Scientist: The target is a YdeI/OmpD-associated family protein from an unclassified Chryseobacterium, possibly just one domain of it.

Target sequence: GVTLKKAAPTKTEIAVPDEFQNVLDLNKKALDIFQNASPSFRKEYINWIMEAKTETTRNKRMEQAIEWISEGKGRNWKYEKKK

Starting nanobody, numbered sequentially like the target: EVQLQASGGGLVQAGGSLRLSCAASGRIFSNAVIAWFRQAPGKEREFVTAILWSSGFTSYTDSVKGRFTISRDNAKNTVYLEMNSLKPEDTAVYYCATSRPGKRVIVEELEGYGYWGQGTQVTVSS

In silico complex, binder last:
Amino acid sequence: GVTLKKAAPTKTEIAVPDEFQNVLDLNKKALDIFQNASPSFRKEYINWIMEAKTETTRNKRMEQAIEWISEGKGRNWKYEKKK
Amino acid sequence: EVQLQASGGGLVQAGGSLRLSCAASGRIFSNAVIAWFRQAPGKEREFVTAILWSSGFTSYTDSVKGRFTISRDNAKNTVYLEMNSLKPEDTAVYYCATSRPGKRVIVEELEGYGYWGQGTQVTVSS
């Protein structure tokens, strides 16, 4: 028999929270870079933002993320050269 | 449903300042984008600045960065546009607009804004 179920997309990436998606949508350059980046690039930013314990910290992380993403920088760009 | 009313326009000399207000009646959803657009005579409506209602994140078109400041007052259901160092090329009707509930907007594009206020005229004389 034919399997008629729609194939589910492979879940290899966590969803962008609406809050962060809205901030990305405010900055076209960051949005374009983020969407075209690797899954690990995106996952690292999403996790960092969602780990914030307060809304103030989360907002500061989103602001910083937009700035770094706009420059093509990953979440840990500062620390990658020190090792 | 939300209704928006823009006010605060006027006539000012180059180098001067104005403060526009966009008062909302009705509920502004937490993930709403509120934006200012402007339209000079004979030109297309263009993006000026936007703010996320809940977080206060902002975006500005390049020509107004450093001169214009958008802010919000959640208690008054109002968004403000503080315009400094005004130039004759800032002359336009200024409109405020907000996104539809649940609708993503790419900030510079008119298509995502479902609610628009009446415009307020800003005229900057040389």

All structures and binding changes here are computed predictions rather than measurements.

Is Arg104His deleterious to binding? The binder's Arg104, in CDR3, rests against the target's Gln21 and forms a salt bridge with its Asp25.

Colleague: Yes, it is predicted to be deleterious, so the starting design remains our reference, the design each variant is built from and compared with. The variant has no reliable modelled pose, so its contacts are unknown. Histidine is shorter than arginine and mostly uncharged, and probably cannot sustain the salt bridge.

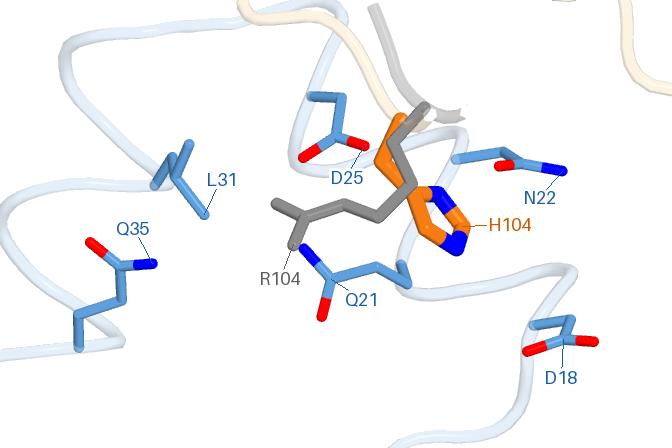
Arg104His near the target's Gln21 and Asp25, with the old side chain gray, the new one orange and target residues blue. These views use one predicted model apiece and draw its polar contacts as dashes; the description keeps to bonds found in a majority of the models.

Scientist: Are Asn31Asp and Val33Gln, both in CDR1, likely to make the binder stickier? Asn31 only grazes the target's Asn22, and Val33 its Leu26.

Colleague: Yes, it is predicted to be stickier, and this variant becomes the reference. Asp31 makes no lasting contact, while Gln33 settles against the target's Leu26. Glutamine's extra reach may help, though the swaps arrive together and neither can take the credit alone.

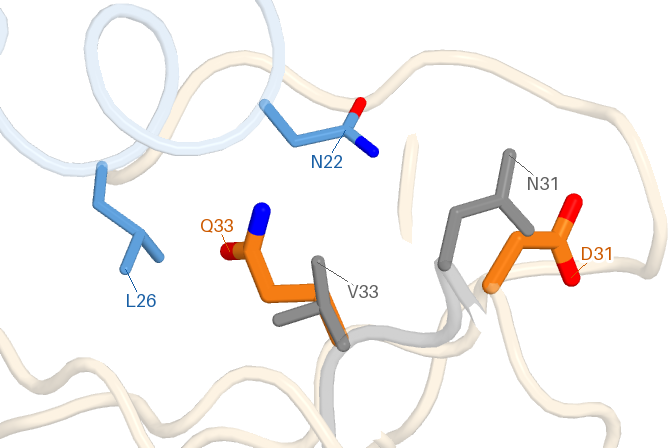
Val33Gln and Asn31Asp, with the target's Asn22 and Leu26.

Scientist: Would I regret ordering Ser54Gly, Ser55Asn and Phe57Met in CDR2? Neither serine has a steady contact, while Phe57 lies against the target's helical residues Val23, Asn59, Met62 and Glu63.

Colleague: No, predicted binding improves, and all three carry forward into the new reference. Gly54 stays clear of the target, Asn55 brushes its Val23, Asn59 and Met62, and Met57 keeps the phenylalanine's partners. Flexible methionine may fit that surface better than a rigid ring, or glycine may ease the loop's turn, but their effects can't be separated.

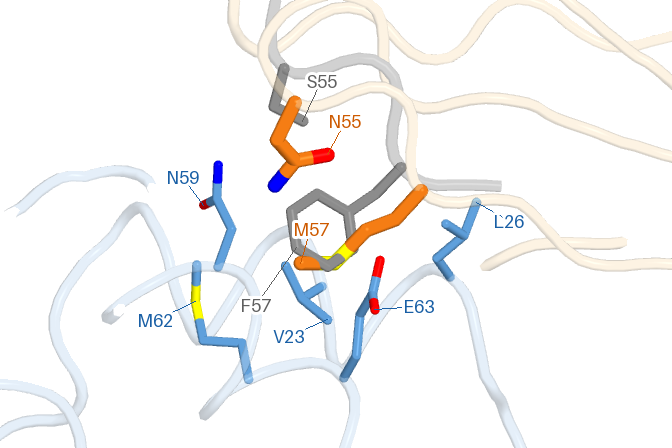
Phe57Met and Ser55Asn beside the target's Val23, Asn59, Met62 and Glu63.

Scientist: How does predicted affinity change with Met57Phe plus Arg104Thr? Met57 covers the patch you just described, and Arg104 meets the target's Gln21 and Asp25.

Colleague: Predicted affinity falls sharply, and the reference stands. Phe57 touches the same residues as methionine. Thr104 still contacts the target's Gln21 and Asp25, but has no charge to make a salt bridge. That loss is a plausible cause, although the returning ring may also contribute.

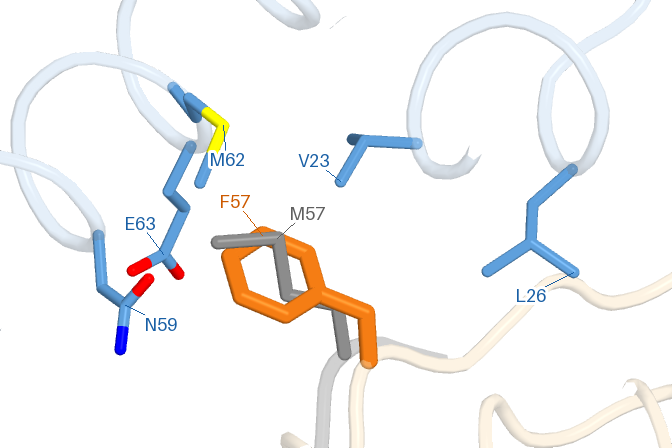
Met57Phe among the target's Val23, Asn59, Met62 and Glu63.

Scientist: Briefly, what is the expected effect of Ala50Val? This CDR2 alanine only just reaches the target's Leu26.

Colleague: It is expected to diminish binding, so we keep alanine. Val50 presses against the target's Leu26, and the binder's Ile106 picks up the target's Lys28. Those added contacts don't explain a decline. Perhaps the branched side chain crowds the space where Leu26 sits.

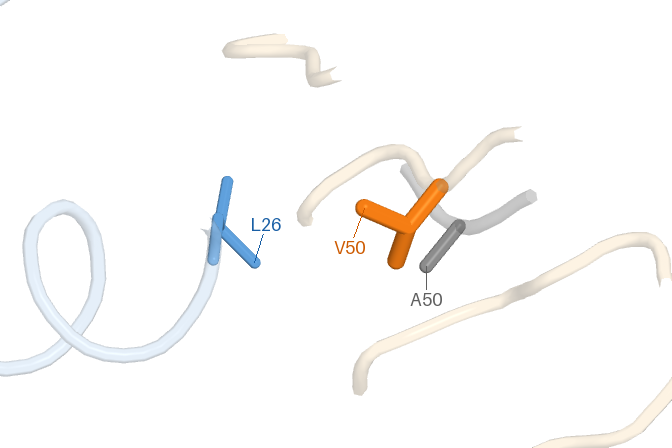
Ala50Val next to the target's Leu26.

Scientist: Is the interaction likely to be reinforced by Ser99Asn? That CDR3 serine has no consistent contact with the target.

Colleague: Yes, it is predicted to be reinforced, making this the reference. Asn99 has no consistent contact either, but the binder's Glu109 gains a salt bridge with the target's Lys28. The effect looks indirect, possibly through a shift in how CDR3 sits.

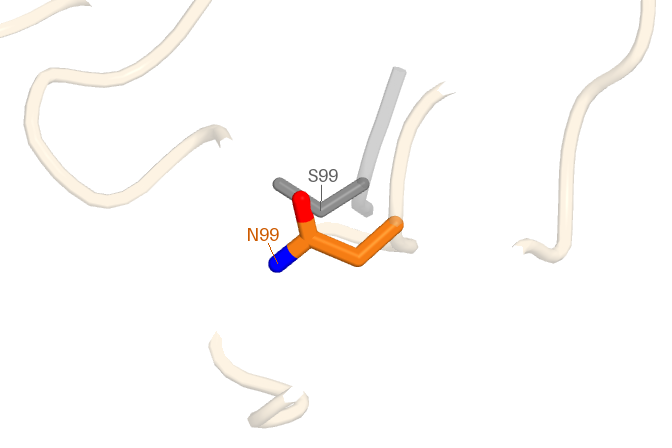
Ser99Asn, with no target residue close enough to be drawn.

Scientist: Is the combination of Met57Thr, Ser59Asn and Glu108Asp deleterious? Met57 sits on its helical patch. The binder's Ser59, in CDR2, lies against the target's Leu26 and hydrogen-bonds to its backbone. Glu108, in CDR3, skims the target's Lys28.

Colleague: Yes, strongly deleterious in the prediction, so none is kept. Thr57 gives up the patch and touches the target's Leu26 instead. The binder's new Asn59 keeps the hydrogen bond but not the packing, and its Leu52 also loses Leu26. Asp108 forms a salt bridge with the target's Lys28, which Ile106 now touches too, while Glu109 loses its own bridge. The lost CDR2 packing probably outweighs these gains, though no single swap can be blamed.

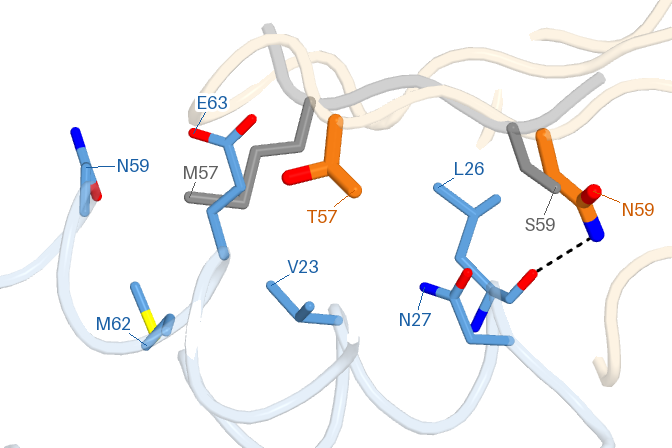
Met57Thr and Ser59Asn, with the target's Val23, Leu26, Asn59, Met62 and Glu63.

Scientist: Is Gly114Ala likely to make the binder stickier? This CDR3 glycine makes no lasting contact with the target.

Colleague: No, predicted binding is about the same, and the reference keeps glycine. Ala114 also stays off the target, so the added methyl group seems to matter little. The binder's Leu52 loses its packing against the target's Leu26, with no evident cost here.

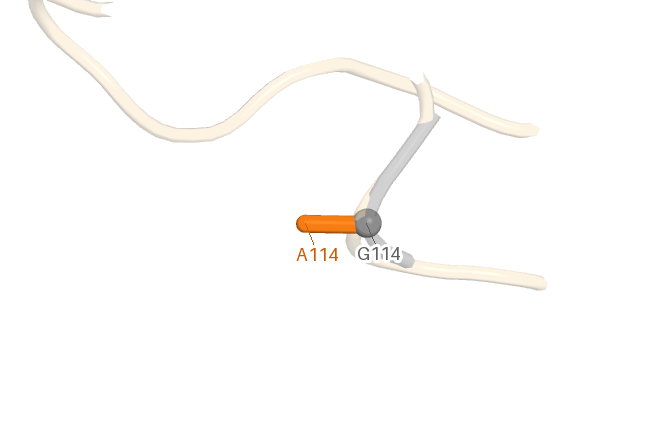
Gly114Ala, with no target residue near enough to appear.

Scientist: Is Ser59Leu something I'd regret ordering? The binder's serine both touches the target's Leu26 and hydrogen-bonds to its backbone.

Colleague: Probably; predicted binding gets much worse, and serine stays. Leu59 still lies against the target's Leu26, but its side chain cannot make the hydrogen bond. Asparagine kept that bond and lost the packing, in a variant that also fared badly. Serine may suit this spot because it manages both with little bulk.

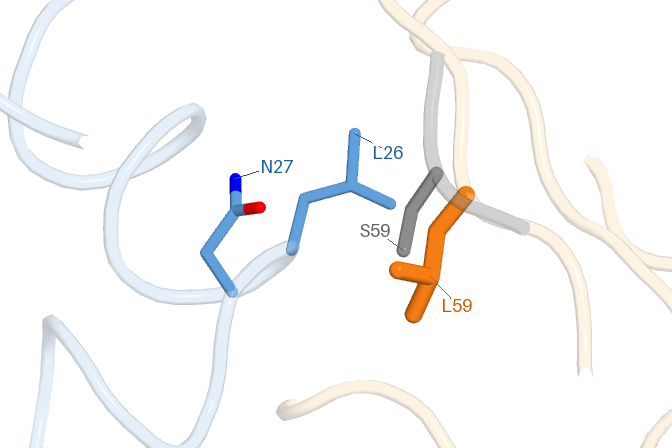
Ser59Leu beside the target's Leu26 and Asn27.

Scientist: Describe the change in predicted affinity from Glu108Gly. The binder's glutamate makes only glancing contact with the target's Lys28.

Colleague: Predicted affinity rises, and this becomes the reference. Gly108 has no steady contact, but the binder's Ile106 now rests against the target's Lys28. Glycine's backbone freedom may let CDR3 settle more closely. An acid here appears dispensable, even near a lysine.

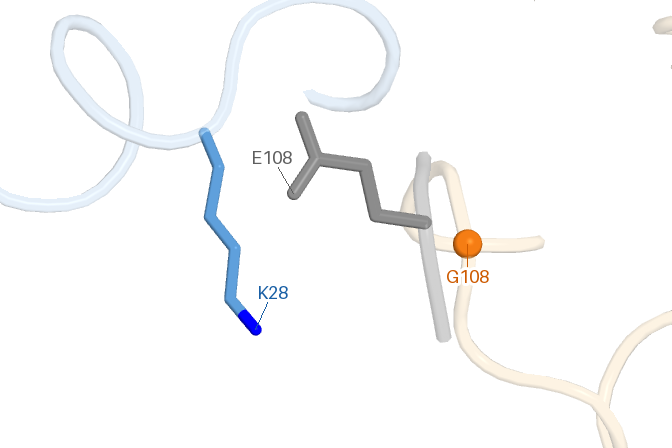
Glu108Gly near the target's Lys28.

Scientist: In short, what should I expect from Ile106Leu? This CDR3 isoleucine lies against the target's Lys28 and Leu31.

Colleague: It is expected to have little effect on binding, so the reference is unchanged. Leu106 contacts the target's Asp25 instead, while the binder's Val107 stops packing against Asp25 and Glu109 leans on Lys28. The loop seems to trade contacts about evenly between these similarly sized hydrophobic residues.

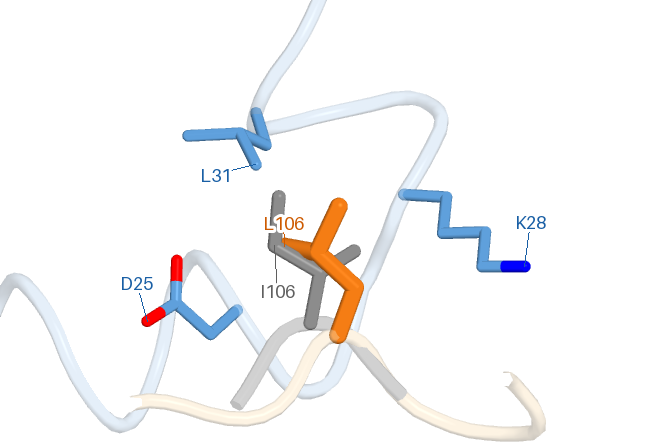
Ile106Leu, with the target's Asp25, Lys28 and Leu31.

Scientist: Is Met57Tyr likely to reinforce the interaction? The methionine spans the target's Val23, Asn59, Met62 and Glu63.

Colleague: No, it is predicted to undermine it, and methionine stays. Tyr57 keeps the target's Val23 and Glu63 but loses its Asn59 and Met62. Phenylalanine reached the whole patch, so a ring can fit. Tyrosine's added hydroxyl may force that ring into a poorer position.

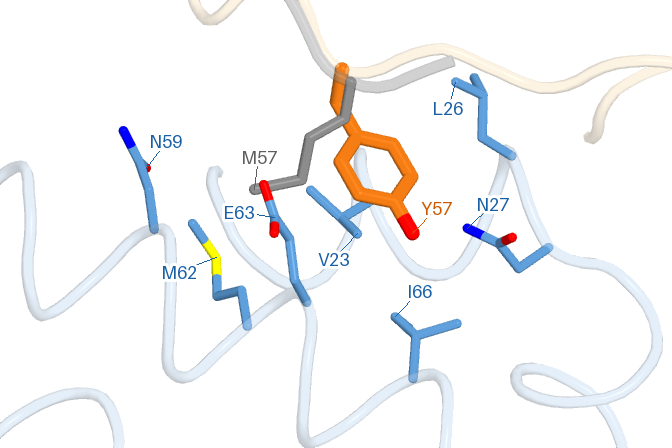
Met57Tyr facing the target's Val23, Asn59, Met62 and Glu63.

Scientist: Are Ala50Leu, Met57Ser and Val107Asn deleterious together? Ala50 grazes the target's Leu26, and Met57 covers the helical patch. Val107, in CDR3, nestles against the target's Asp25 and Leu26, with a backbone-to-backbone hydrogen bond to Asp25.

Colleague: Yes, they are predicted to be severely deleterious, and the reference holds. No dependable pose emerges, so any explanation rests on chemistry. Leucine may crowd position 50, serine is probably too short to cover the patch, and asparagine puts a polar group against the target's hydrophobic Leu26. Any of these could contribute.

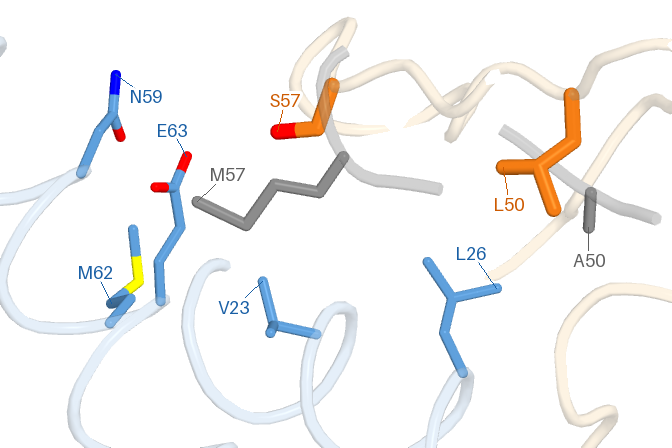
Met57Ser and Ala50Leu, with the target's Val23, Leu26, Asn59, Met62 and Glu63.

Scientist: Would Arg104Asn make the binder stickier? The arginine still lies along the target's Gln21 and pairs with its Asp25.

Colleague: No, it is predicted to be less sticky, so arginine stays. Asn104 only brushes the target's Gln21, Asn22 and Asp25, and the salt bridge is gone. Together with the histidine and threonine variants, this suggests that polarity is not enough and the position needs reach and positive charge.

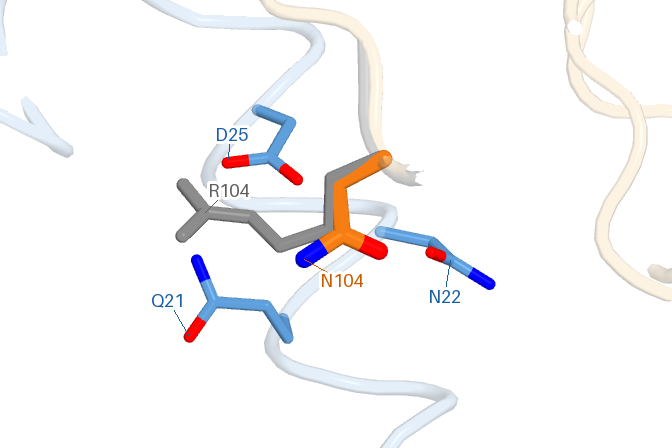
Arg104Asn near the target's Gln21, Asn22 and Asp25, with the old binder laid onto the new pose.

Scientist: Would I regret ordering Leu52Phe with Thr58Trp, both in CDR2? Leu52 sits against the target's Asn22, Val23 and Leu26, while Thr58 hardly reaches Leu26.

Colleague: Probably; predicted binding is far worse, and neither is kept. Phe52 has the same partners as leucine, and Trp58 still hardly reaches the target, so the contacts don't account for the drop. The added aromatic bulk might distort CDR2, through either swap or both.

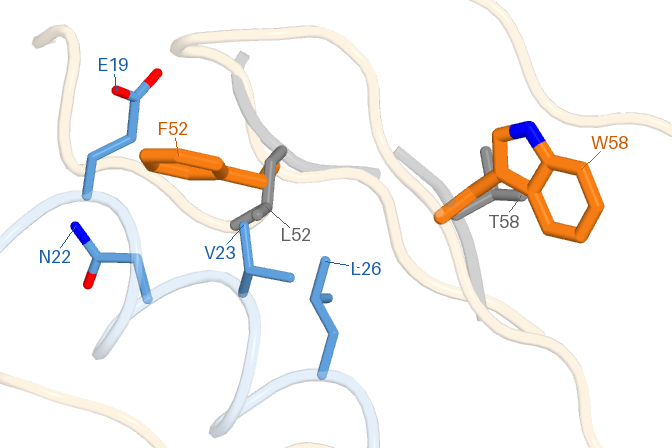
Leu52Phe and Thr58Trp, with the target's Asn22, Val23 and Leu26.

Scientist: What happens to predicted affinity with Gln33Ile, Ala50Leu and Glu109Tyr? Gln33 rests on the target's Leu26 and Ala50 grazes it. Glu109 by now only skims the target's Lys28.

Colleague: Predicted affinity falls steeply, and the reference stays. There is no trustworthy pose to read contacts from. Every variant that enlarges Ala50 has fared worse, which fits crowding near the target's Leu26, but only valine appears on its own, and the other swaps may matter here.

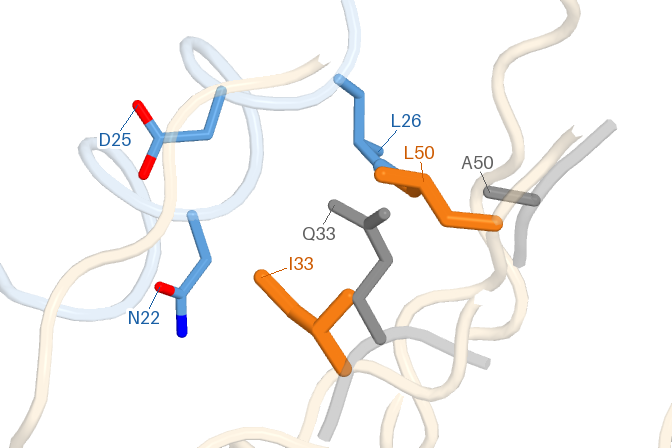
Gln33Ile and Ala50Leu near the target's Asn22, Asp25 and Leu26.

Scientist: Which design comes out best overall?

Colleague: The current reference, carrying Asn31Asp, Val33Gln, Ser54Gly, Ser55Asn, Phe57Met, Ser99Asn and Glu108Gly. It is predicted to bind far better than the start, with a confidently modelled interface.

Final sequence: EVQLQASGGGLVQAGGSLRLSCAASGRIFSDAQIAWFRQAPGKEREFVTAILWGNGMTSYTDSVKGRFTISRDNAKNTVYLEMNSLKPEDTAVYYCATNRPGKRVIVGELEGYGYWGQGTQVTVSS

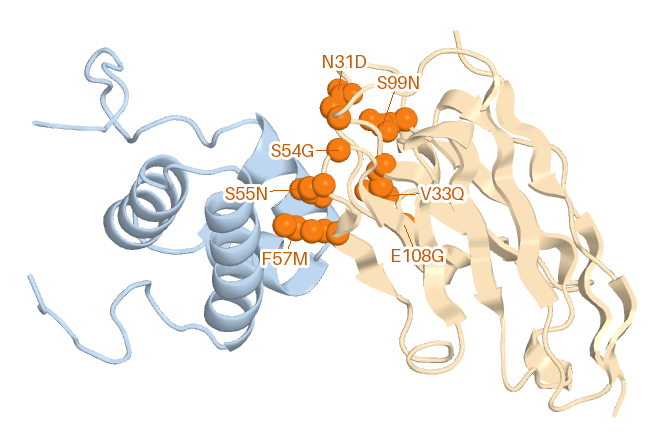
The whole final complex, with the target pale blue, the binder pale orange and side chains that differ from the start as orange spheres.

Scientist: So what does this target want from a binder?

Colleague: The predictions favor a close fit around the target's Leu26, supplied by the binder's Gln33, Leu52, Ser59 and Val107. Position 59 does best with a small side chain that both packs and hydrogen-bonds to Leu26's backbone, and position 50 with little bulk. Position 57 suits a flexible hydrophobic chain spanning the target's Val23, Asn59, Met62 and Glu63.

In CDR3, they favor a long, positive Arg104 paired with the target's Asp25, alongside Val107's backbone bond to that residue. Isoleucine or leucine serves at 106. Asn99 and Gly108 appear to help indirectly, without steady target contacts of their own.

They argue against replacing Arg104 with shorter, neutral residues, enlarging Ala50, or putting leucine at 59 or tyrosine at 57. Small polar residues at 57 and aromatics at 52 and 58 also look unfavorable, though that evidence comes only from combined swaps.